The target is a TonB family protein from Acinetobacter.

Target sequence: QWSRSPRLTVSPKDLQGEARSVVVLIEAEEKGKITNVRVTRSSGIPSLDDKVVRAVRSAKVKPYMENGVAYPSIAEQPCEVTP

Starting antibody Fv, numbered sequentially along each chain: VH: EVQLQESGPSLVKPSQTLSLTCSVTGDPKYIGYFSWIRKFPGNKLEYMGYIIPGGEKYYHPSLKSRISITRDTSKNQHYLQLSSVTTEDTATYYCANPFLDYWGEGTLVTVSA VL: DIVLTQSPATLSVTPGDSVSLSCRASQSVYLDVHWYQQKSHESPRLLIKYTSQRESGIPSRFSGSGSGTDFTLSINSVETEDFGMYFCQQFYYSPYTFGGGTKLEIK

Folding the sequences together gives this model.
Amino acid sequence: QWSRSPRLTVSPKDLQGEARSVVVLIEAEEKGKITNVRVTRSSGIPSLDDKVVRAVRSAKVKPYMENGVAYPSIAEQPCEVTP
Amino acid sequence: EVQLQESGPSLVKPSQTLSLTCSVTGDPKYIGYFSWIRKFPGNKLEYMGYIIPGGEKYYHPSLKSRISITRDTSKNQHYLQLSSVTTEDTATYYCANPFLDYWGEGTLVTVSA
Amino acid sequence: DIVLTQSPATLSVTPGDSVSLSCRASQSVYLDVHWYQQKSHESPRLLIKYTSQRESGIPSRFSGSGSGTDFTLSINSVETEDFGMYFCQQFYYSPYTFGGGTKLEIK
Repeated sequence: QWSRSPRLTVSPKDLQGEARSVVVLIEAEEKGKITNVRVTRSSGIPSLDDKVVRAVRSAKVKPYMENGVAYPSIAEQPCEVTP
Repeated sequence: EVQLQESGPSLVKPSQTLSLTCSVTGDPKYIGYFSWIRKFPGNKLEYMGYIIPGGEKYYHPSLKSRISITRDTSKNQHYLQLSSVTTEDTATYYCANPFLDYWGEGTLVTVSA
Repeated sequence: DIVLTQSPATLSVTPGDSVSLSCRASQSVYLDVHWYQQKSHESPRLLIKYTSQRESGIPSRFSGSGSGTDFTLSINSVETEDFGMYFCQQFYYSPYTFGGGTKLEIK
């Protein structure tokens, strides 16, 4: 789904020593540029949620293609962050 | 340009199920993925929920036991069902995309005994 | 729930005035505040997303700023078409909530 993966730099402090999960809703243009990102399930750590959103917003997704034509897309994306 | 149009009954009796349809017309960019929002008397807005591809969904926690949002992909329509309504569910109901970039025209639903 | 408190409730101005509308969150929502305009008998329209990102087609006289808990929508040189309701909204934590609105009206 990614044509350019989110880049996220986290420390053990950011994770509070545990693997964390956040789910985001992503809207993207025909060419895969991400135009909207929203947290739909928080990691439980607000500052981590914000870092994930920023990383996803700077990423790109593979264009959704139907019959050779690219379309805008919307999808829910789980994001796992491990120490 | 995309156009969203809500339709359904304008009057519903308490304890019944409110059922609304959101239809997409024009040149839609996002087929089949919409949310529902309502505006109460007094200008209070509530984000009710949405459904996305694969059937994943989000519902406002206070509505979770009474709300159902579904879609018919063949008709490019979304449906809102809200069961066991009371007069407190009187509001103007809107459909919109989940990020609220564009909104339908809205439809007033009055719940009265 | 995150409460968004908008002030003032009503703002009476003359066309040409510049104004600021306040939205305060009960806890930090970082930059996840979005602003909508709703004129009489119309649907809400997105003006600003993520605090300061003006939506396509929105006049440059509209701008947004803030972070954390304090957010501002600014309108430079109000035009007659700007009168109506303005709502802020957060997508940071569920349930997603709106402010109570500010009515911008002609003096």

The structures and outcomes described here are computed predictions, and none has been verified by measurement.

## Mutant 1

If H:K29R + H:F99H + L:F91D is made, the antibody is predicted to bind far better. (H: and L: mark its heavy and light chains; target residues have no prefix.)

In CDR-H3, H:Phe99 lies across a strand surface that includes the charged Glu27 and Arg38, whereas histidine hydrogen-bonds to both. In CDR-L3, L:Asp91 adds a salt bridge where phenylalanine only touched Arg38. H:Arg29 keeps the CDR-H1 salt bridge to Glu30 and reaches Pro72. The pose shifts, and although the mutations share the credit, polar partners seem to suit this patch. This becomes the reference.

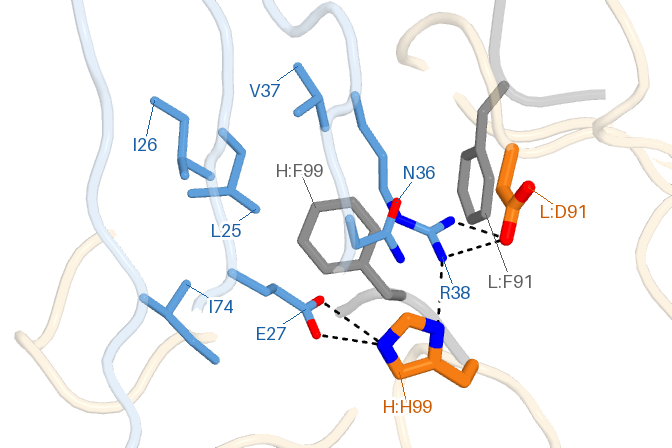
H:F99H and L:F91D near Glu27 and Arg38, with old side chains gray, new ones orange and target residues blue. Only one of the repeated predictions is pictured each time, with dashes for its possible hydrogen bonds; only those that persist from model to model count as bonds in the text.

## Mutant 2

Should H:Y33T + L:D91Y + L:Y92E be adopted, the target is expected to be held far more weakly. No reliable pose emerges, so we can only reason from the old contacts. Threonine is probably too short to copy H:Tyr33's hydrogen bond to Glu27, and L:Tyr91 cannot form the Arg38 salt bridge. Glutamate also brings a like charge to where L:Tyr92 bonds with Asp50. The reference stays.

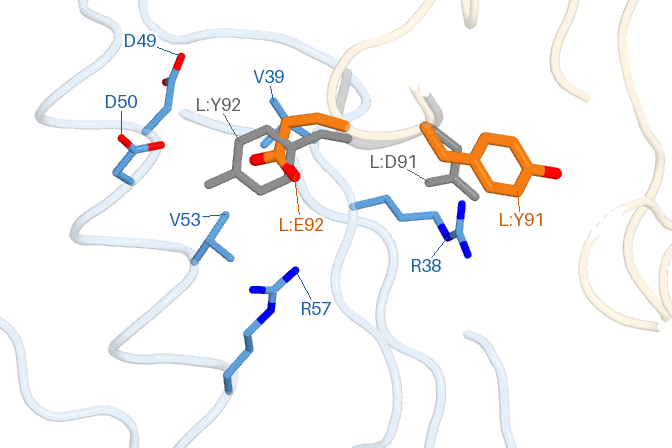
L:Y92E and L:D91Y laid onto the earlier pose, near Arg38, Asp50 and Val53.

## Mutant 3

Relative to the reference, H:H99D + L:Y92T makes the predicted interaction far weaker, with no dependable pose. Aspartate may repel Glu27, the histidine's partner, while threonine likely falls short of Asp50 and Val53, which L:Tyr92 contacts on the target's helix. Both are dropped.

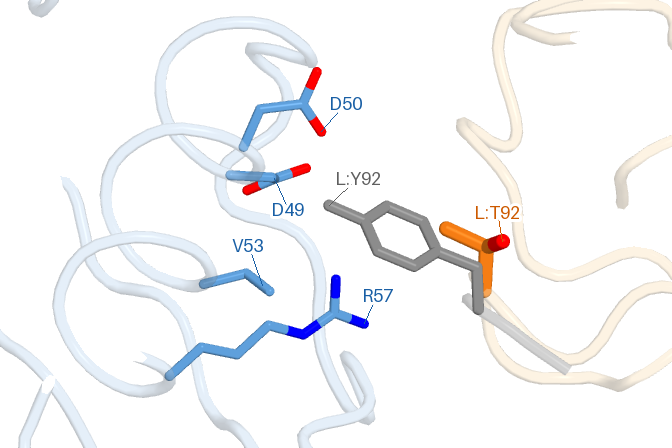
L:Y92T laid onto the earlier pose, near Asp50 and Val53.

## Mutant 4

When you put H:I52M + H:P53V into CDR-H2, predicted affinity falls sharply. H:Ile52 rests against Leu25 and Ile74, and H:Pro53 against Ile74. The replacements are hydrophobic too, yet the model finds no convincing pose, so the loop's exact shape may matter. We keep the reference.

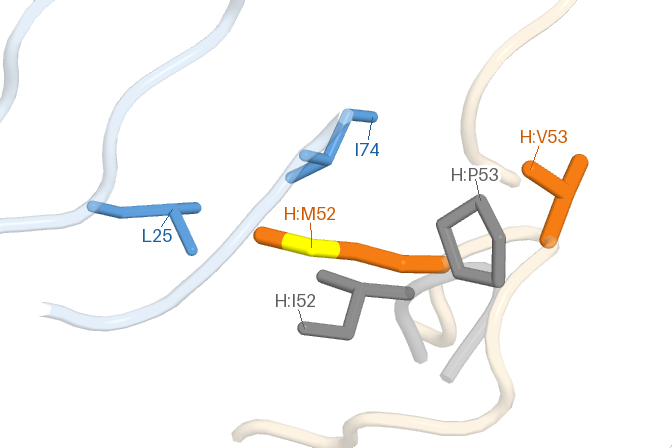
H:I52M and H:P53V laid onto the earlier pose, beside Leu25 and Ile74.

## Mutant 5

Modelled engagement of the target by L:D91W + L:Y93F + L:Y96G drops steeply, leaving the pose uncertain. Tryptophan removes the charge facing Arg38, and glycine removes the ring lying against it. Phenylalanine lacks the hydroxyl that L:Tyr93 offers Asp49. Any of these CDR-L3 losses could be responsible, and none is kept.

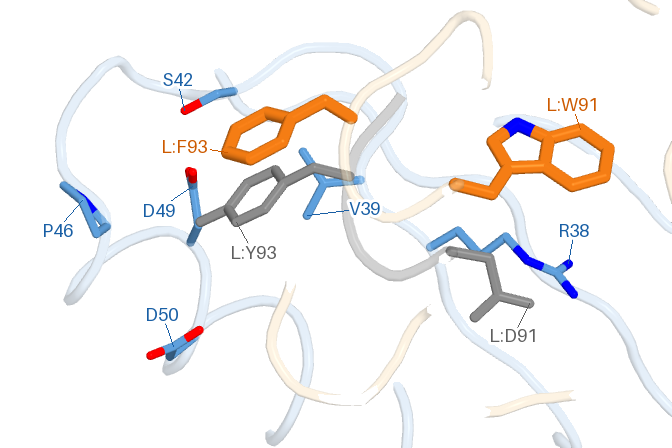
L:Y93F and L:D91W near Arg38, Val39 and Asp49.

## Mutant 6

If H:Y33L is made, the antibody is predicted to bind far worse, with no trustworthy pose. H:Tyr33, in CDR-H1, touches Ile74 and Glu27 and hydrogen-bonds to the latter. Leucine offers the glutamate nothing polar, so this position probably needs both reach and a polar tip. The reference is unchanged.

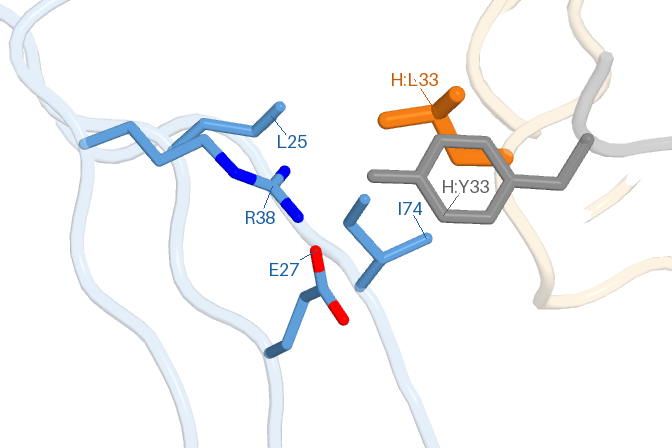
H:Y33L among Leu25, Glu27, Arg38 and Ile74.

## Mutant 7

Should H:H99F + L:S94A be adopted, the target is expected to be held more weakly. The returning phenylalanine regains broad contact, from Leu25 to Ile74, but gives up the hydrogen bonds to Glu27 and Arg38. The pose shifts, and H:Tyr33 loses Glu27 too. L:Ala94 keeps neither the serine's backbone bond to Val39 nor its contact with Thr40. Wider coverage apparently cannot repay these losses, and the reference stays.

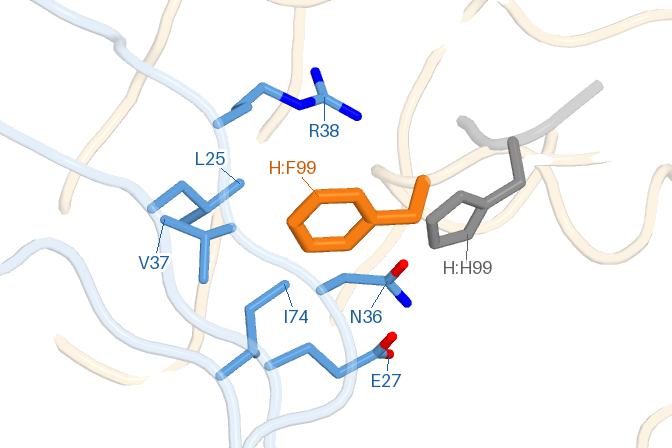
H:H99F against Leu25, Glu27, Asn36, Val37, Arg38 and Ile74.

## Mutant 8

Relative to the reference, L:D32Q makes the predicted interaction stronger. This CDR-L1 position trades a salt bridge with Arg57 for hydrogen bonds to Asn36 and the Val37 backbone. Glutamine's longer, neutral amide seems a better match for that strand. The gain comes even though H:His99 loses its bond to Arg38 and L:Ser94 lets go of Val39 and Thr40. This is the new reference.

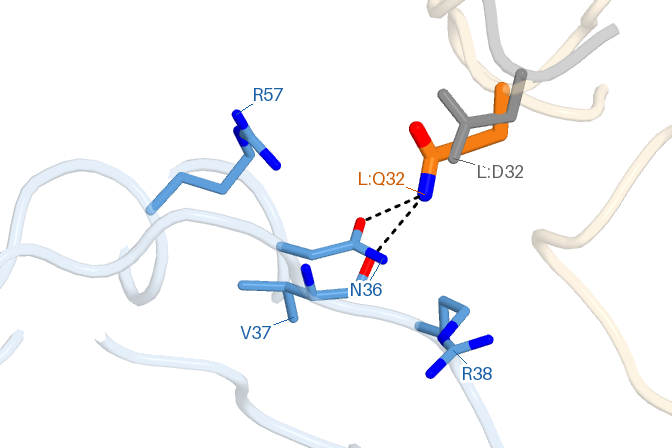
L:D32Q with Asn36, Val37 and Arg57.

## Mutant 9

When you put H:Y30W + L:D91W into the antibody, predicted affinity falls sharply and no reliable pose remains. H:Tyr30 sits against Pro72 and Ile74, where tryptophan may be too bulky. L:Asp91 only grazes Arg38 in this reference, so crowding could matter as much as the lost charge. Neither is carried forward.

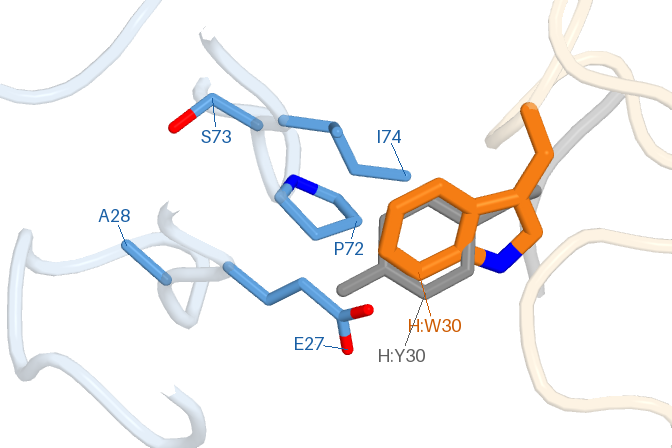
H:Y30W beside Pro72 and Ile74.

## Mutant 10

Modelled engagement by H:Y58N + L:Y96F is about unchanged. In CDR-H2, the shorter asparagine largely gives up H:Tyr58's contact with Thr40 and its hydrogen bond to Glu76. L:Phe96 lies against Arg38 as the tyrosine did, and L:Ser94 regains Val39 and Thr40. Both hydroxyls look dispensable, but without a gain the reference stands.

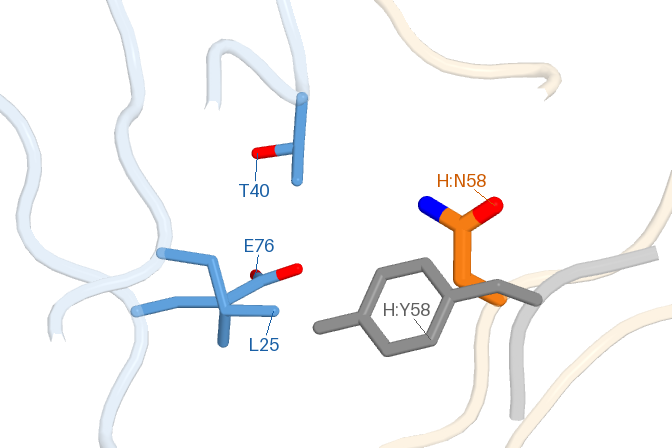
H:Y58N near Thr40 and Glu76.

## Mutant 11

If H:Y33K + H:P98F + L:Y96F is made, the antibody is predicted to bind better. H:Pro98 only brushes Arg38, while phenylalanine here in CDR-H3 covers Leu25, Arg38 and Ile74. H:Lys33 surrenders the tyrosine's hydrogen bonds to Glu27 and Arg38 and hardly reaches Ile74, although it is long and oppositely charged to Glu27. L:Phe96 stays against Arg38, and H:Arg29 loses its bridge to Glu30.

The new ring plausibly takes over H:Tyr33's hydrophobic role, but its effect is not isolated. All three mutations enter the reference.

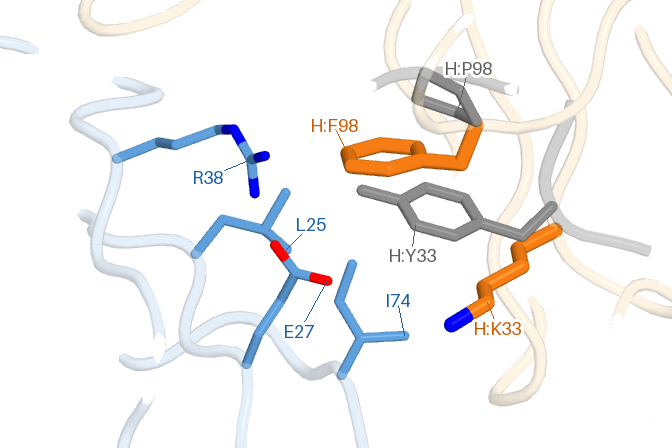
H:P98F and H:Y33K among Leu25, Glu27, Arg38 and Ile74.

## Mutant 12

Should H:I52V + H:P53F + L:Y93V be adopted, the target is expected to be held far more weakly. H:Val52 still touches Ile74, but H:Phe53 contacts Tyr64 instead. L:Val93 keeps Val39 while losing the tyrosine's contact with Ser42 and hydrogen bond to Asp49. Losing that bond or the proline's fit could explain the drop. The reference stays.

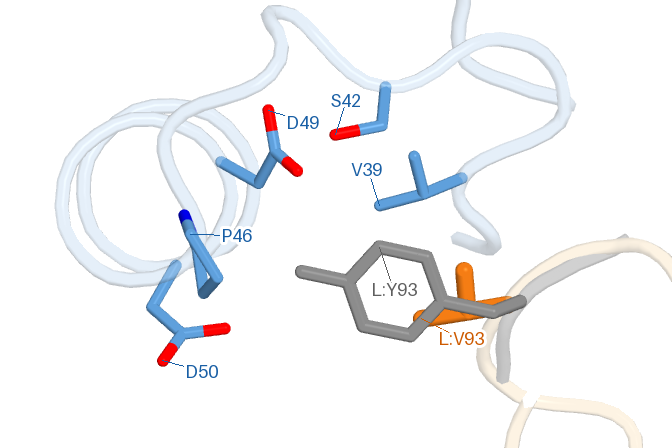
L:Y93V near Val39, Ser42 and Asp49.

## Mutant 13

Relative to the reference, H:H99N makes the predicted interaction weaker. Asparagine keeps the hydrogen bond to Glu27 and adds one to Arg38, but lacks the histidine's packing against Glu27. The contacts don't fully explain the result, though this spot may want a ring and polarity together. Histidine is retained.

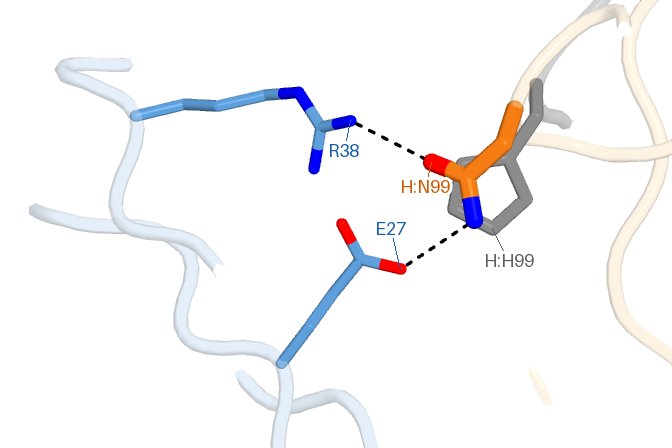
H:H99N with Glu27 and Arg38.

## Mutant 14

When you put H:Y50D + H:E56Y + L:Y50W into the antibody, predicted affinity falls sharply. H:Asp50 swaps contact with Leu25 for a salt bridge to Arg38, and H:Tyr56 remains only loosely near Glu76. In CDR-L2, tryptophan turns faint contacts into packing on Thr35, Asn36 and Arg57, with a hydrogen bond to Asn36. However, the pose shifts and L:Asp91 loses a backbone hydrogen bond with Arg38. The new contacts may come at the expense of overall fit, and the set is dropped.

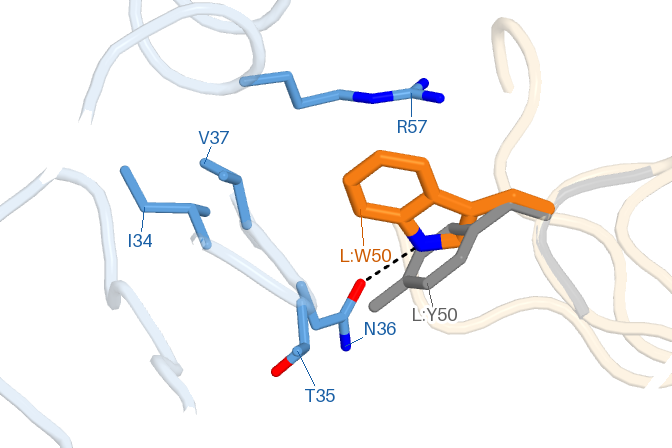
L:Y50W near Thr35, Asn36 and Arg57, with the old binder laid onto the new pose.

## Mutant 15

Modelled engagement by L:Y30M + L:S94T strengthens. L:Tyr30, in CDR-L1, scarcely reaches Arg57, whereas flexible methionine settles along the helix at Asp50, Val53 and Arg54. L:Thr94 preserves the serine's backbone bond to Val39 and contact with Thr40, and adds a hydrogen bond to the Thr40 backbone. Either or both may help, and the pair joins the reference.

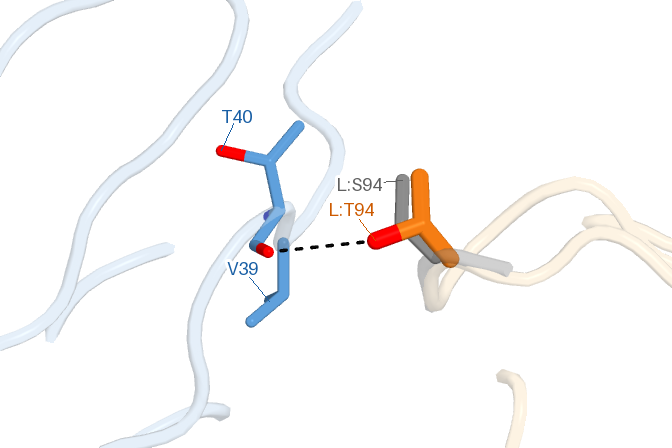
L:S94T beside Val39 and Thr40.

## Mutant 16

If H:Y50R + H:F98L + L:Y50F is made, the antibody is predicted to bind far worse. H:Arg50 forms a salt bridge with Glu76, which the tyrosine only skimmed. But H:Leu98 touches just Ile74, giving up Leu25 and Arg38, and L:Phe50 meets Asn36 without the tyrosine's hydrogen bond. These losses seem to outweigh the new charge pair, so the reference stays.

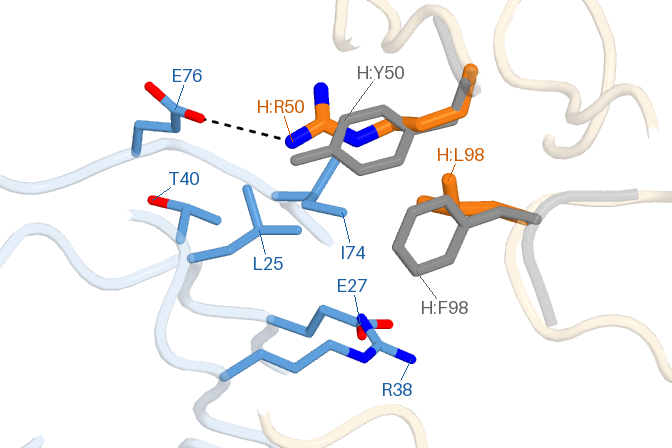
H:F98L and H:Y50R near Leu25, Arg38, Ile74 and Glu76.

## What the predictions favor

The best design is mutant 15, predicted to bind far better than the start, with a confidently modelled interface. It carries H:K29R + H:Y33K + H:P98F + H:F99H + L:Y30M + L:D32Q + L:F91D + L:S94T + L:Y96F.

Final sequence: VH: EVQLQESGPSLVKPSQTLSLTCSVTGDPRYIGKFSWIRKFPGNKLEYMGYIIPGGEKYYHPSLKSRISITRDTSKNQHYLQLSSVTTEDTATYYCANFHLDYWGEGTLVTVSA VL: DIVLTQSPATLSVTPGDSVSLSCRASQSVMLQVHWYQQKSHESPRLLIKYTSQRESGIPSRFSGSGSGTDFTLSINSVETEDFGMYFCQQDYYTPFTFGGGTKLEIK

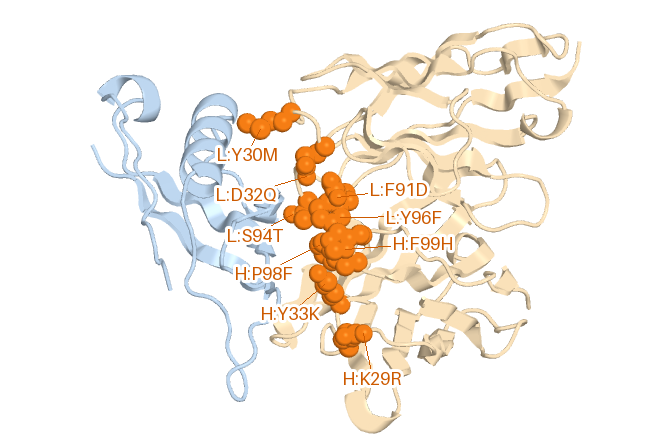
The final complex, with the target pale blue, the antibody pale orange and side chains that differ from the start as orange spheres.

On the target's strands, the predictions favor complementary partners for Glu27 and Arg38. Glu27 takes a hydrogen bond from H:His99 and, in the final model, a salt bridge from H:Lys33. Arg38 pairs with L:Asp91 and lies against the rings of H:Phe98 and L:Phe96. The neighboring Leu25 and Ile74 suit hydrophobic cover from H:Phe98, with H:Ile52 and H:Pro53 also on Ile74.

Asn36 favors the neutral hydrogen bonders L:Gln32 and L:Tyr50, while L:Thr94 holds the backbone of Val39 and Thr40. On the helix, L:Tyr92 and L:Tyr93 offer hydroxyls to Asp50 and Asp49, and L:Met30 lies over Val53.

The predictions argue against leucine at H:33 and asparagine at H:99. With less certainty, since these came in combinations, they also discourage bulky aromatics at L:91, acids facing Glu27 or Asp50, and replacing H:Pro53, H:Phe98, L:Tyr92 or L:Tyr93. An added salt bridge or hydrogen bond is no guarantee of better predicted binding when existing packing is lost.